# Mutations at the interface between a nanobody and NusB

The target was the transcription antitermination protein NusB from Alphaproteobacteria.

Target sequence: MVEPKKPFMRKPPPKTGDKKPGDRKANRRGAARLAAVQALYQMDIGGAGIDDTFAEFESHWIGNEVEGDQYLPAEAAFFRDIVSGVVRDQTKLDPLIDEALAKGWPLARIDAIIRAVMRAGAYELEHRKDIPARVVVSEYVDVAHAFVEKDETGMVNAVLDQIARQFRADEFTK

Starting nanobody, numbered sequentially along the chain: QVQLQESGGGLVQPGGSLRLSCAASGTFFIIPRMGWYRQAPGKERELVASITIAKRAKYAESVEGRFTISRDNVKNTLYLQMNSLKPEDTAMYYCRDDFTGSWGQGTQVTVSS

In silico complex, binder last:
């Protein structure tokens, strides 16, 4: 017998995965950003070298899903780009972050996980002009939510928004 | 596949102190959010304290001022210092990775004269 049509309850078949409104690629990029921030944090507090860090993180490929959070398979190349790029460019990026922080809040006094988020975000804003600045800022605020509370994510948003306007003034002229 | 192992439970007199530990293994990630939970016989499991990787702590009202949650991010280890213990604190205490939802096996705390 014909069953009633429930169009809103039926999801499009997975065969439209490349057409999903960015949820598969965005989830992989989000997982890679999260992994990169964790890697940068662990290098900062633990002193591990970048090669050992890549070996450990890639061998344990992140993709786990947790309650309320979305872990998806990380894109290894994107992960490596962020981590290596921050390490390479840190002496340029840190002054920009310092400048964006309020007076009396030097980068060295900010918790290392927040510092890692800001470094990764600043790198991506400088290096990945193929990704709109507002998307990058939003993605790193989302990453920060995994680690810290609202007042701290607000700081991430404010700092990265200021850096985005410096690197990408043309995206903000309207 | 995070594995959580609690320790430090035991029998203690009212007014005494205990320090619980929870070692995380099976992951290279430093856990973003962790918590201590407890379950007394016949009661629902309840949050005791939670802490973020940035060491921002929150406490249940019943333990605030008496318990202190802390963590060592290098060792990926969670602690609960419990002071001024009361019989009402008697429960199985569980460590939880609040990010993945993984639970430890629990450690018994019994406060009795």
């Amino acid at each position: 017998m014909v069953e009633p049509k429930k169009p809103f309850m039926r999801k499009p078949p997975p065969k439209t995965g490349d057409k999903k409104p960015g949820d598969r690629k965005a989830n992989r990029r989000g997982a890679a950003r999260l992994a990169a921030v964790q890697a940068l944090y662990q290098m900062d507090i633990g002193g591990a070298g970048i090669d050992d860090t890549f070996a450990e993180f890639e061998s344990h490929w992140i993709g786990n899903e947790v309650e309320g959070d979305q872990y998806l398979p990380a894109e290894a190349a994107f992960f490596r780009d962020i981590v290596s790029g921050v390490v390479r460019d840190q002496t340029k990026l840190d002054p920009l972050i310092d400048e964006a922080l309020a007076k009396g809040w030097p980068l060295a006094r900010i918790d290392a996980i927040i510092r890692a988020v800001m470094r990764a975000g600043a790198y991506e804003l400088e290096h990945r002009k193929d990704i709109p600045a507002r998307v990058v800022v939003s993605e790193y605020v989302d990453v920060a939510h995994a680690f810290v509370e609202k007042d701290e994510t607000g700081m991430v948003n404010a700092v990265l928004d200021q850096i985005a306007r410096q690197f990408r003034a043309d995206e903000f002229t309207k | 596949q995070v594995q959580l192992q609690e320790s430090g439970g035991g029998l203690v007199q009212p007014g005494g102190s205990l320090r619980l530990s929870c070692a995380a293994s099976g992951t290279f990630f430093i856990i973003p959010r962790m918590g201590w939970y407890r379950q007394a016989p016949g009661k629902e499991r309840e949050l005791v304290a939670s802490i973020t990787i940035a060491k921002r702590a929150k406490y249940a009202e019943s333990v605030e001022g008496r318990f202190t949650i802390s963590r060592d991010n290098v060792k990926n280890t969670l602690y609960l210092q419990m002071n001024s213990l009361k019989p009402e604190d008697t429960a199985m205490y569980y460590c939880r990775d609040d990010f993945t939802g993984s639970w430890g096996q629990g450690t018994q705390v019994t406060v009795s004269s």

All structures and outcomes described here were predicted by computation, and none was measured in an experiment.

## CDR1 and CDR3

The mutation I30->P, in the nanobody's CDR1, was predicted to bind far worse than the starting design, which remained the template. I30 had rested against the target's helical residues Y41, Q42 and I45, while its backbone formed hydrogen bonds with Q38 and Q42. The variant could not be placed reliably on NusB. Proline lacks an amide hydrogen and restricts the backbone, so it probably disrupted this arrangement.

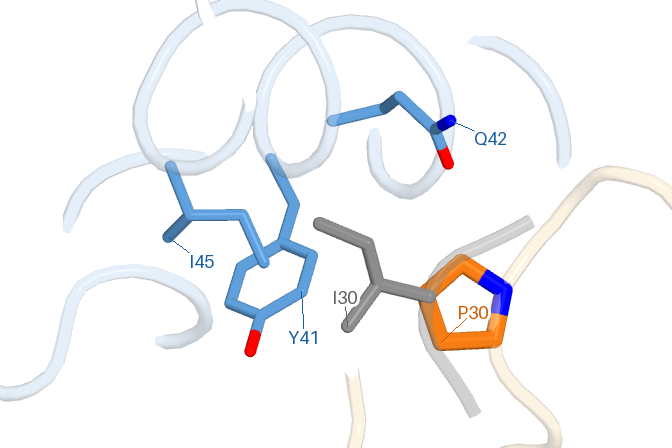
I30->P beside target Y41, Q42 and I45, with the old side chain in gray, the new one in orange and target residues in blue. Throughout, dashed lines are the polar contacts of just the one model drawn; the text follows the consensus of the predictions, so the two can differ.

With F28->K, also in CDR1, the nanobody was predicted to bind worse, and the template was unchanged. Lysine preserved the backbone hydrogen bond to target Q42 but lost the ring's contacts with E56 and H60, forming no salt bridge with E56 in exchange. Nanobody R56 gained a contact with target E149, which apparently did not compensate.

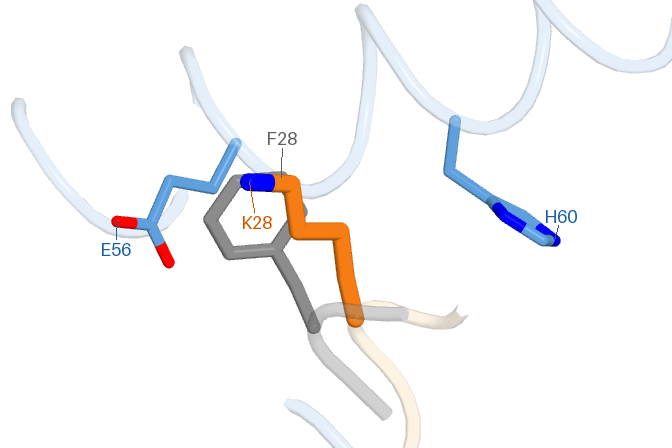
F28->K beside target E56 and H60.

The CDR3 variant T100->E was predicted to bind better and became the template. Neither threonine nor glutamate touched the target consistently. The only gain lay elsewhere, between nanobody R56 and target E149, and it had also appeared with F28->K, so the contacts do not explain the improvement.

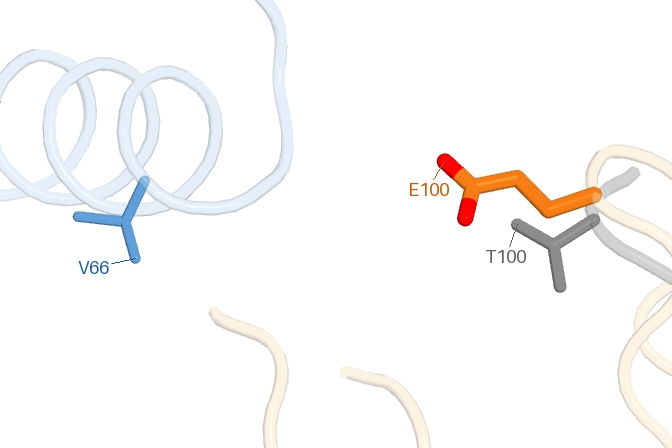
T100->E with target V66.

For I30->V, predicted binding was about the same as for the template, and isoleucine was retained. Valine still met target Y41 and Q42 and kept the backbone hydrogen bond to Q42, although it lost the bond to Q38 and no longer reached I45. A shorter branched, nonpolar side chain therefore seemed sufficient.

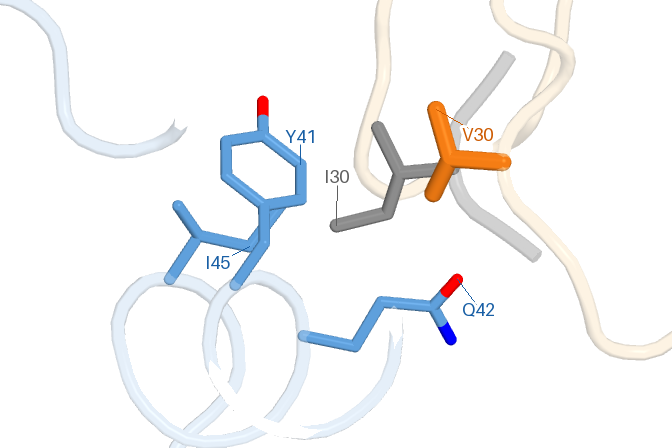
I30->V beside target Y41, Q42 and I45.

## CDR2 and the neighbouring CDR1 loop

T52->D, in CDR2, gave a variant predicted to bind far worse, and it was discarded. Threonine had lain against E149 in a target loop, whereas aspartate touched V148 in a shifted pose. Nanobody R33 lost its hydrogen bonds to the backbone of target H145 and V148, and nanobody R56 lost its contact with E149. R56 gained a salt bridge to target D111, and nanobody F29 reached target F8 and M9. Repulsion between the aspartate and E149 plausibly drove the rearrangement.

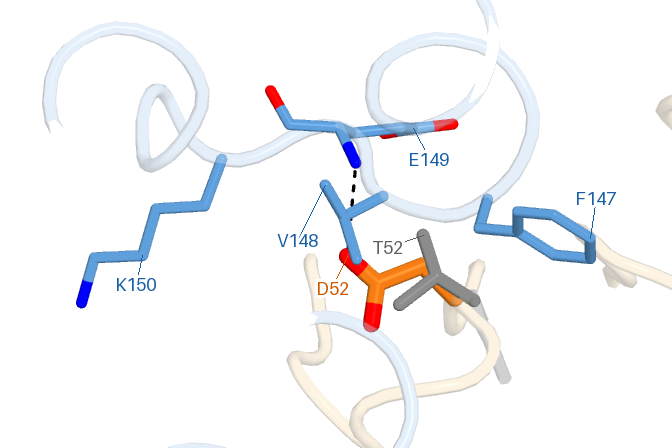
T52->D beside target F147, V148, E149 and K150.

The CDR1 mutation F29->Y was predicted to bind worse and was not adopted. Phenylalanine had contacted target Q38, F57 and H60, but tyrosine kept only Q38. Nanobody F28 picked up H60, while I30 lost its backbone hydrogen bond to target Q38. In this pose the added hydroxyl found no partner, and it may have displaced the ring.

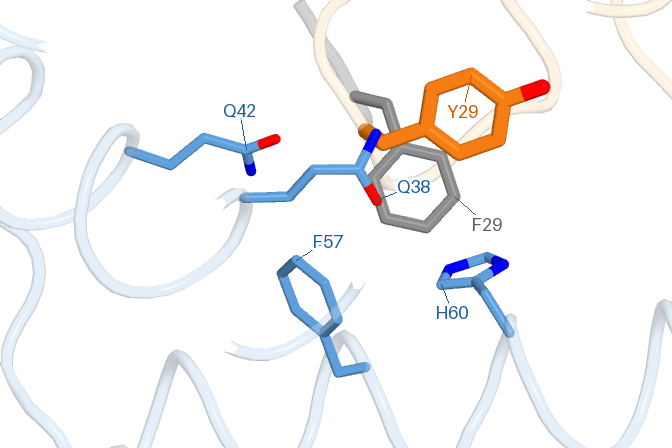
F29->Y beside target Q38, Q42, F57 and H60.

Further along CDR1, P32->L was predicted to bind worse, leaving the template as it was. Proline had touched only target F147, to which leucine added F8, L34 and Q38. The pose moved, bringing nanobody T52 and A54 against F147, with T52 also hydrogen bonding to its backbone. However, nanobody R33 lost its salt bridge to target E149 and its bonds to the backbone of H145 and V148. The added nonpolar contact seemingly counted for less than this polar network.

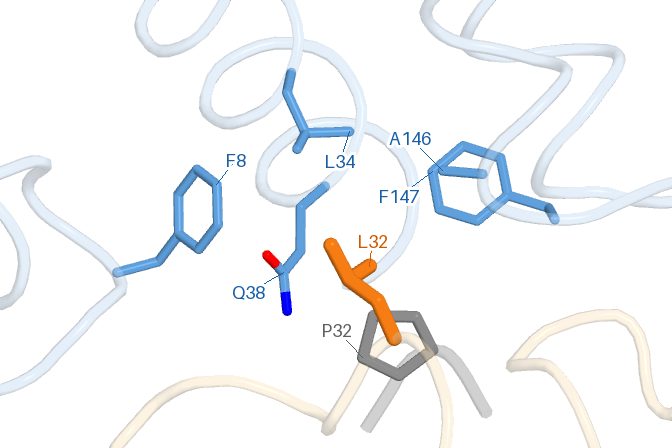
P32->L among target F8, L34, Q38, A146 and F147.

The nanobody carrying I53->R in CDR2 was predicted to bind far worse and was set aside. Isoleucine had occupied a hydrophobic patch formed by target Y41, I113 and F147. No dependable pose emerged with arginine, whose long, charged side chain would probably be hard to bury there.

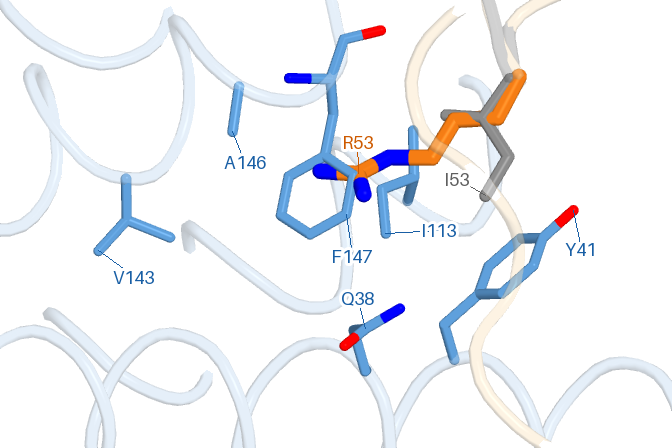
I53->R, with the variant laid onto the template's pose, near target Y41, I113 and F147.

## CDR1 against the target helices and the E149 loop

R33->H was predicted to bind far worse, so the nanobody kept its arginine. That side chain had formed hydrogen bonds with the backbone of target H145, A146 and V148, at the end of a helix, and a salt bridge with E149. Histidine retained only the bond to A146, and the pose shifted, with nanobody F28 gaining target H60. Being shorter and mostly uncharged, histidine presumably could not span these partners.

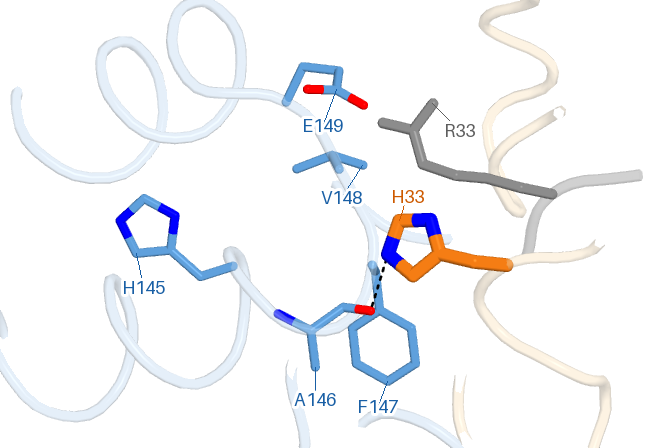
R33->H beside target residues H145 to E149.

Predicted binding was worse for F28->L, which was not carried forward. In the current template, phenylalanine lay against target E56 and F57. Leucine kept E56 and the backbone hydrogen bond to Q42 but exchanged F57 for H60, while a change of pose brought nanobody framework residue R45 to target P4. Nonpolar character alone was evidently not enough.

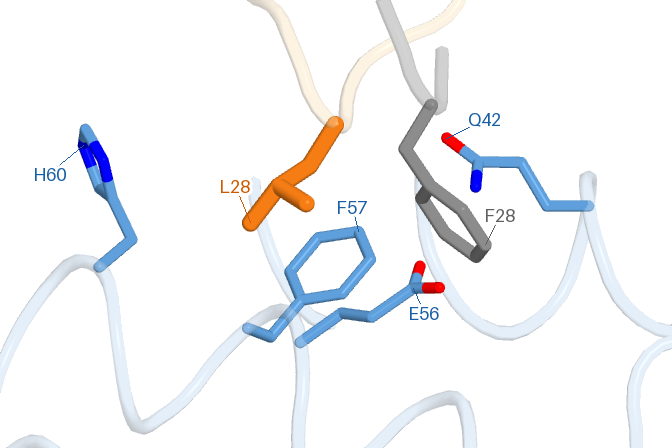
F28->L beside target Q42, E56, F57 and H60.

At the same position, F28->V was predicted to bind better, and it joined T100->E in the template. Valine touched target E56, F57 and H60 together and preserved the backbone bond to Q42. As the pose adjusted, nanobody F29 gained target L34 and A35, and framework V74 reached target I45. Lost were the contacts of F29 with target H60 and of nanobody T52 with E149, along with the backbone bond from nanobody I30 to Q42. A compact side chain, branched near the backbone, may have seated the loop better than phenylalanine, leucine or lysine did.

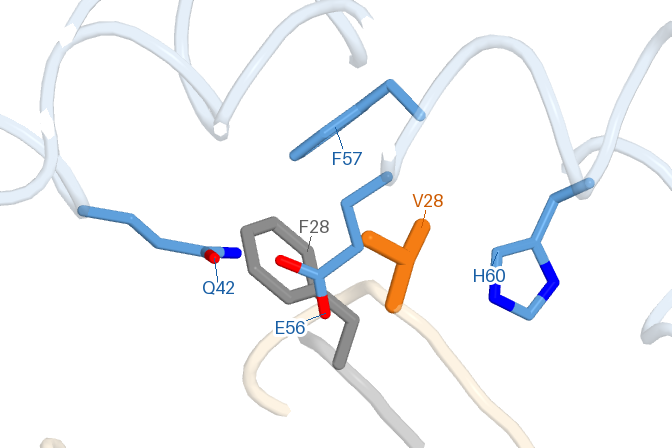
F28->V beside target Q42, E56, F57 and H60.

The charge reversal R33->D was predicted to bind far worse and was dropped. In place of arginine's hydrogen bonds and salt bridge, aspartate merely grazed target A146. The pose changed, separating nanobody F29 from target L34 and nanobody A54 from target D111. Backbone carbonyls and E149 favor a positively charged donor, so a short acid was probably an especially poor match.

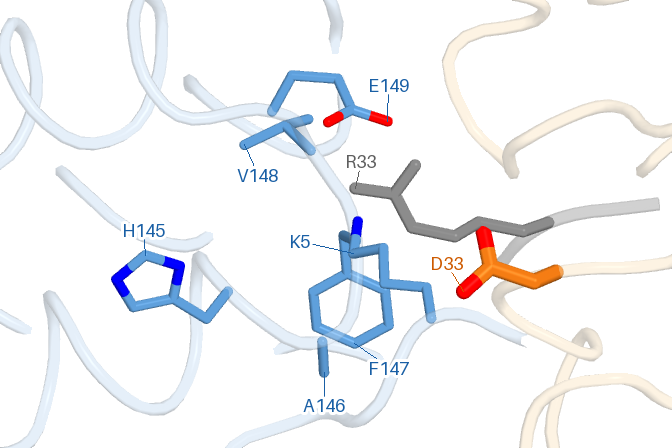
R33->D with target K5 and residues H145 to E149.

## The surfaces around target Y41 and F57

I53->Y, in CDR2, was predicted to bind far worse, and the template stood. Isoleucine had fitted against target Y41, I113 and F147, but the tyrosine variant had no well-defined placement. Since both tyrosine and arginine are larger than isoleucine and carry polar ends, the patch seemed to have little tolerance for bulk or polarity.

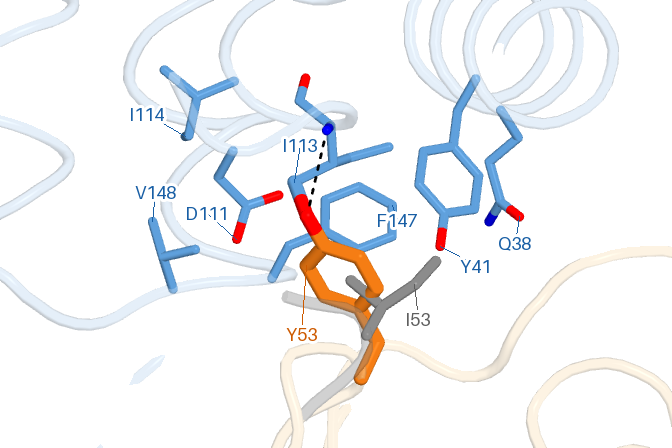
I53->Y near target Y41, D111, I113 and F147.

Introduced into the template containing V28, F29->Y was predicted to bind better and was kept. Tyrosine gave up phenylalanine's contact with target L34, retained A35, Q38 and F57, and formed a hydrogen bond with W61. Nanobody T52 also regained target E149. The same mutation had been unfavorable beside F28, and the two templates differed only at that position. The pose adopted with valine probably brought the hydroxyl within reach of W61.

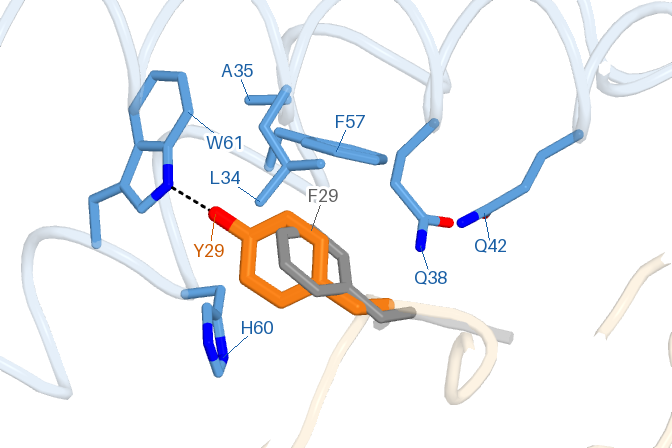
F29->Y among target L34, A35, Q38, F57, H60 and W61.

G26->F, near the start of CDR1, was predicted to bind about as well as the template and was not retained. Although the pose shifted, phenylalanine only brushed target H60, as glycine had. The position appeared too peripheral for a large ring to add anything.

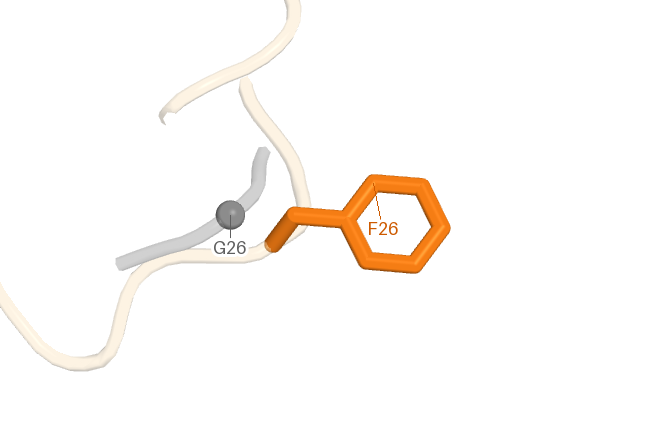
G26->F, with no target residue close enough to be drawn.

The variant Y29->G was predicted to bind far worse, and tyrosine stayed. Glycine removed the ring that had lain against target A35, Q38 and F57 and the hydroxyl that had bonded to W61, and no reliable complex was obtained. The lost surface and greater loop flexibility may both have contributed.

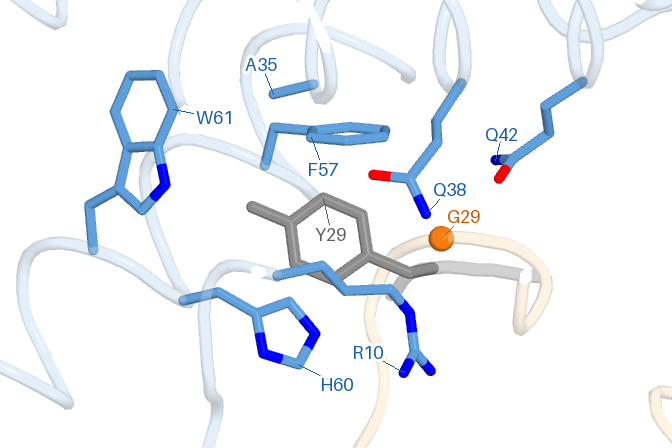
Y29->G near target A35, Q38, F57 and W61.

With I30->S, predicted binding was far worse, so the template again stood. Serine kept the backbone hydrogen bond to target Q38, added one to Q42 and still touched Y41. It lost isoleucine's packing against Q42, however, and nanobody T52 parted from target E149. Given that valine had been tolerated, backbone bonds apparently could not replace a branched, nonpolar side chain.

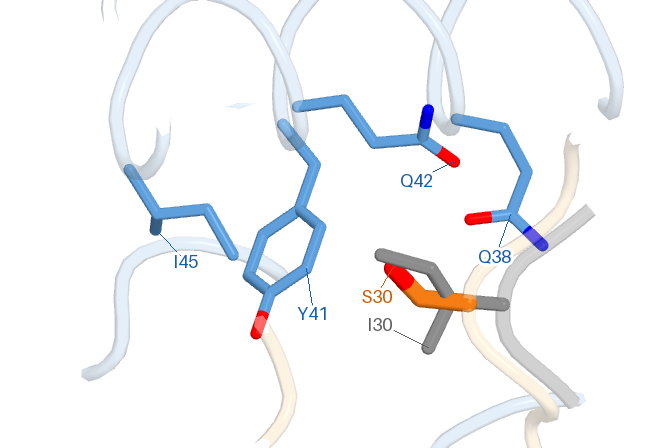
I30->S beside target Q38, Y41, Q42 and I45.

The mutation I53->P was predicted to bind far worse and was not taken up. Isoleucine's contacts with target Y41, I113 and F147 gave way to an uncertain pose. Proline is nonpolar, but it probably reached too little of the patch and may have distorted CDR2.

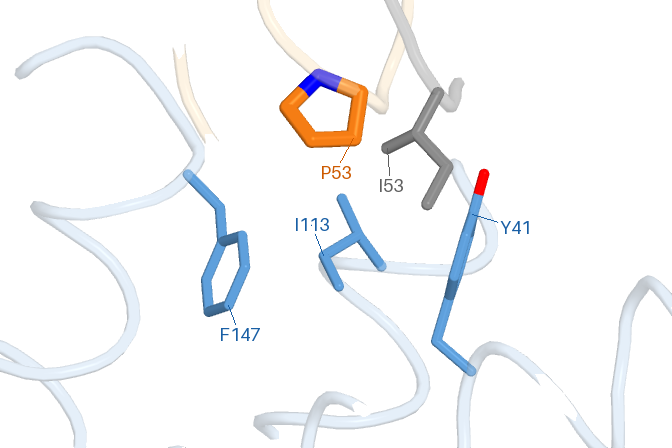
I53->P beside target Y41, I113 and F147.

## The interface as a whole

The best design combined T100->E, F28->V and F29->Y. It was predicted to bind far better than the starting nanobody, and its interface was modelled with confidence.

Final sequence: QVQLQESGGGLVQPGGSLRLSCAASGTVYIIPRMGWYRQAPGKERELVASITIAKRAKYAESVEGRFTISRDNVKNTLYLQMNSLKPEDTAMYYCRDDFEGSWGQGTQVTVSS

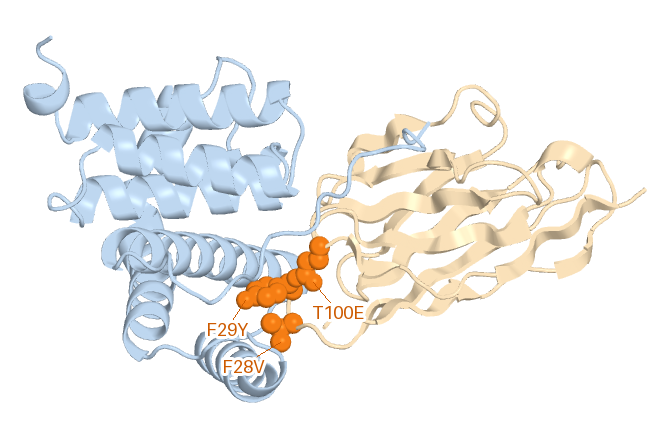
The final complex, with the target in pale blue, the nanobody in pale orange and the side chains that differ from the start as orange spheres.

Against the NusB helices, the predictions favored compact, branched, nonpolar side chains at nanobody positions 28 and 30, with the CDR1 backbone bonded to target Q38 and Q42. Valine was best at 28, and isoleucine or valine served at 30. Position 29 called for an aromatic ring, with tyrosine preferred only alongside V28, where it reached target W61. Position 53 favored isoleucine against target Y41, I113 and F147.

At the acidic loop around target E149, the predictions favored arginine at nanobody position 33, supported by proline at 32 and the neutral threonine at 52. Nanobody R56 and K58 added salt bridges to this region, although neither was varied. Glutamate at nanobody position 100 was favored for reasons the contacts did not reveal. The nanobody changes to avoid were acids at 33 or 52, histidine at 33, proline at 30 or 53, large residues with polar ends at 53, leucine at 28 or 32, lysine at 28, and loss of nonpolar bulk at 29 or 30 to glycine or serine, respectively.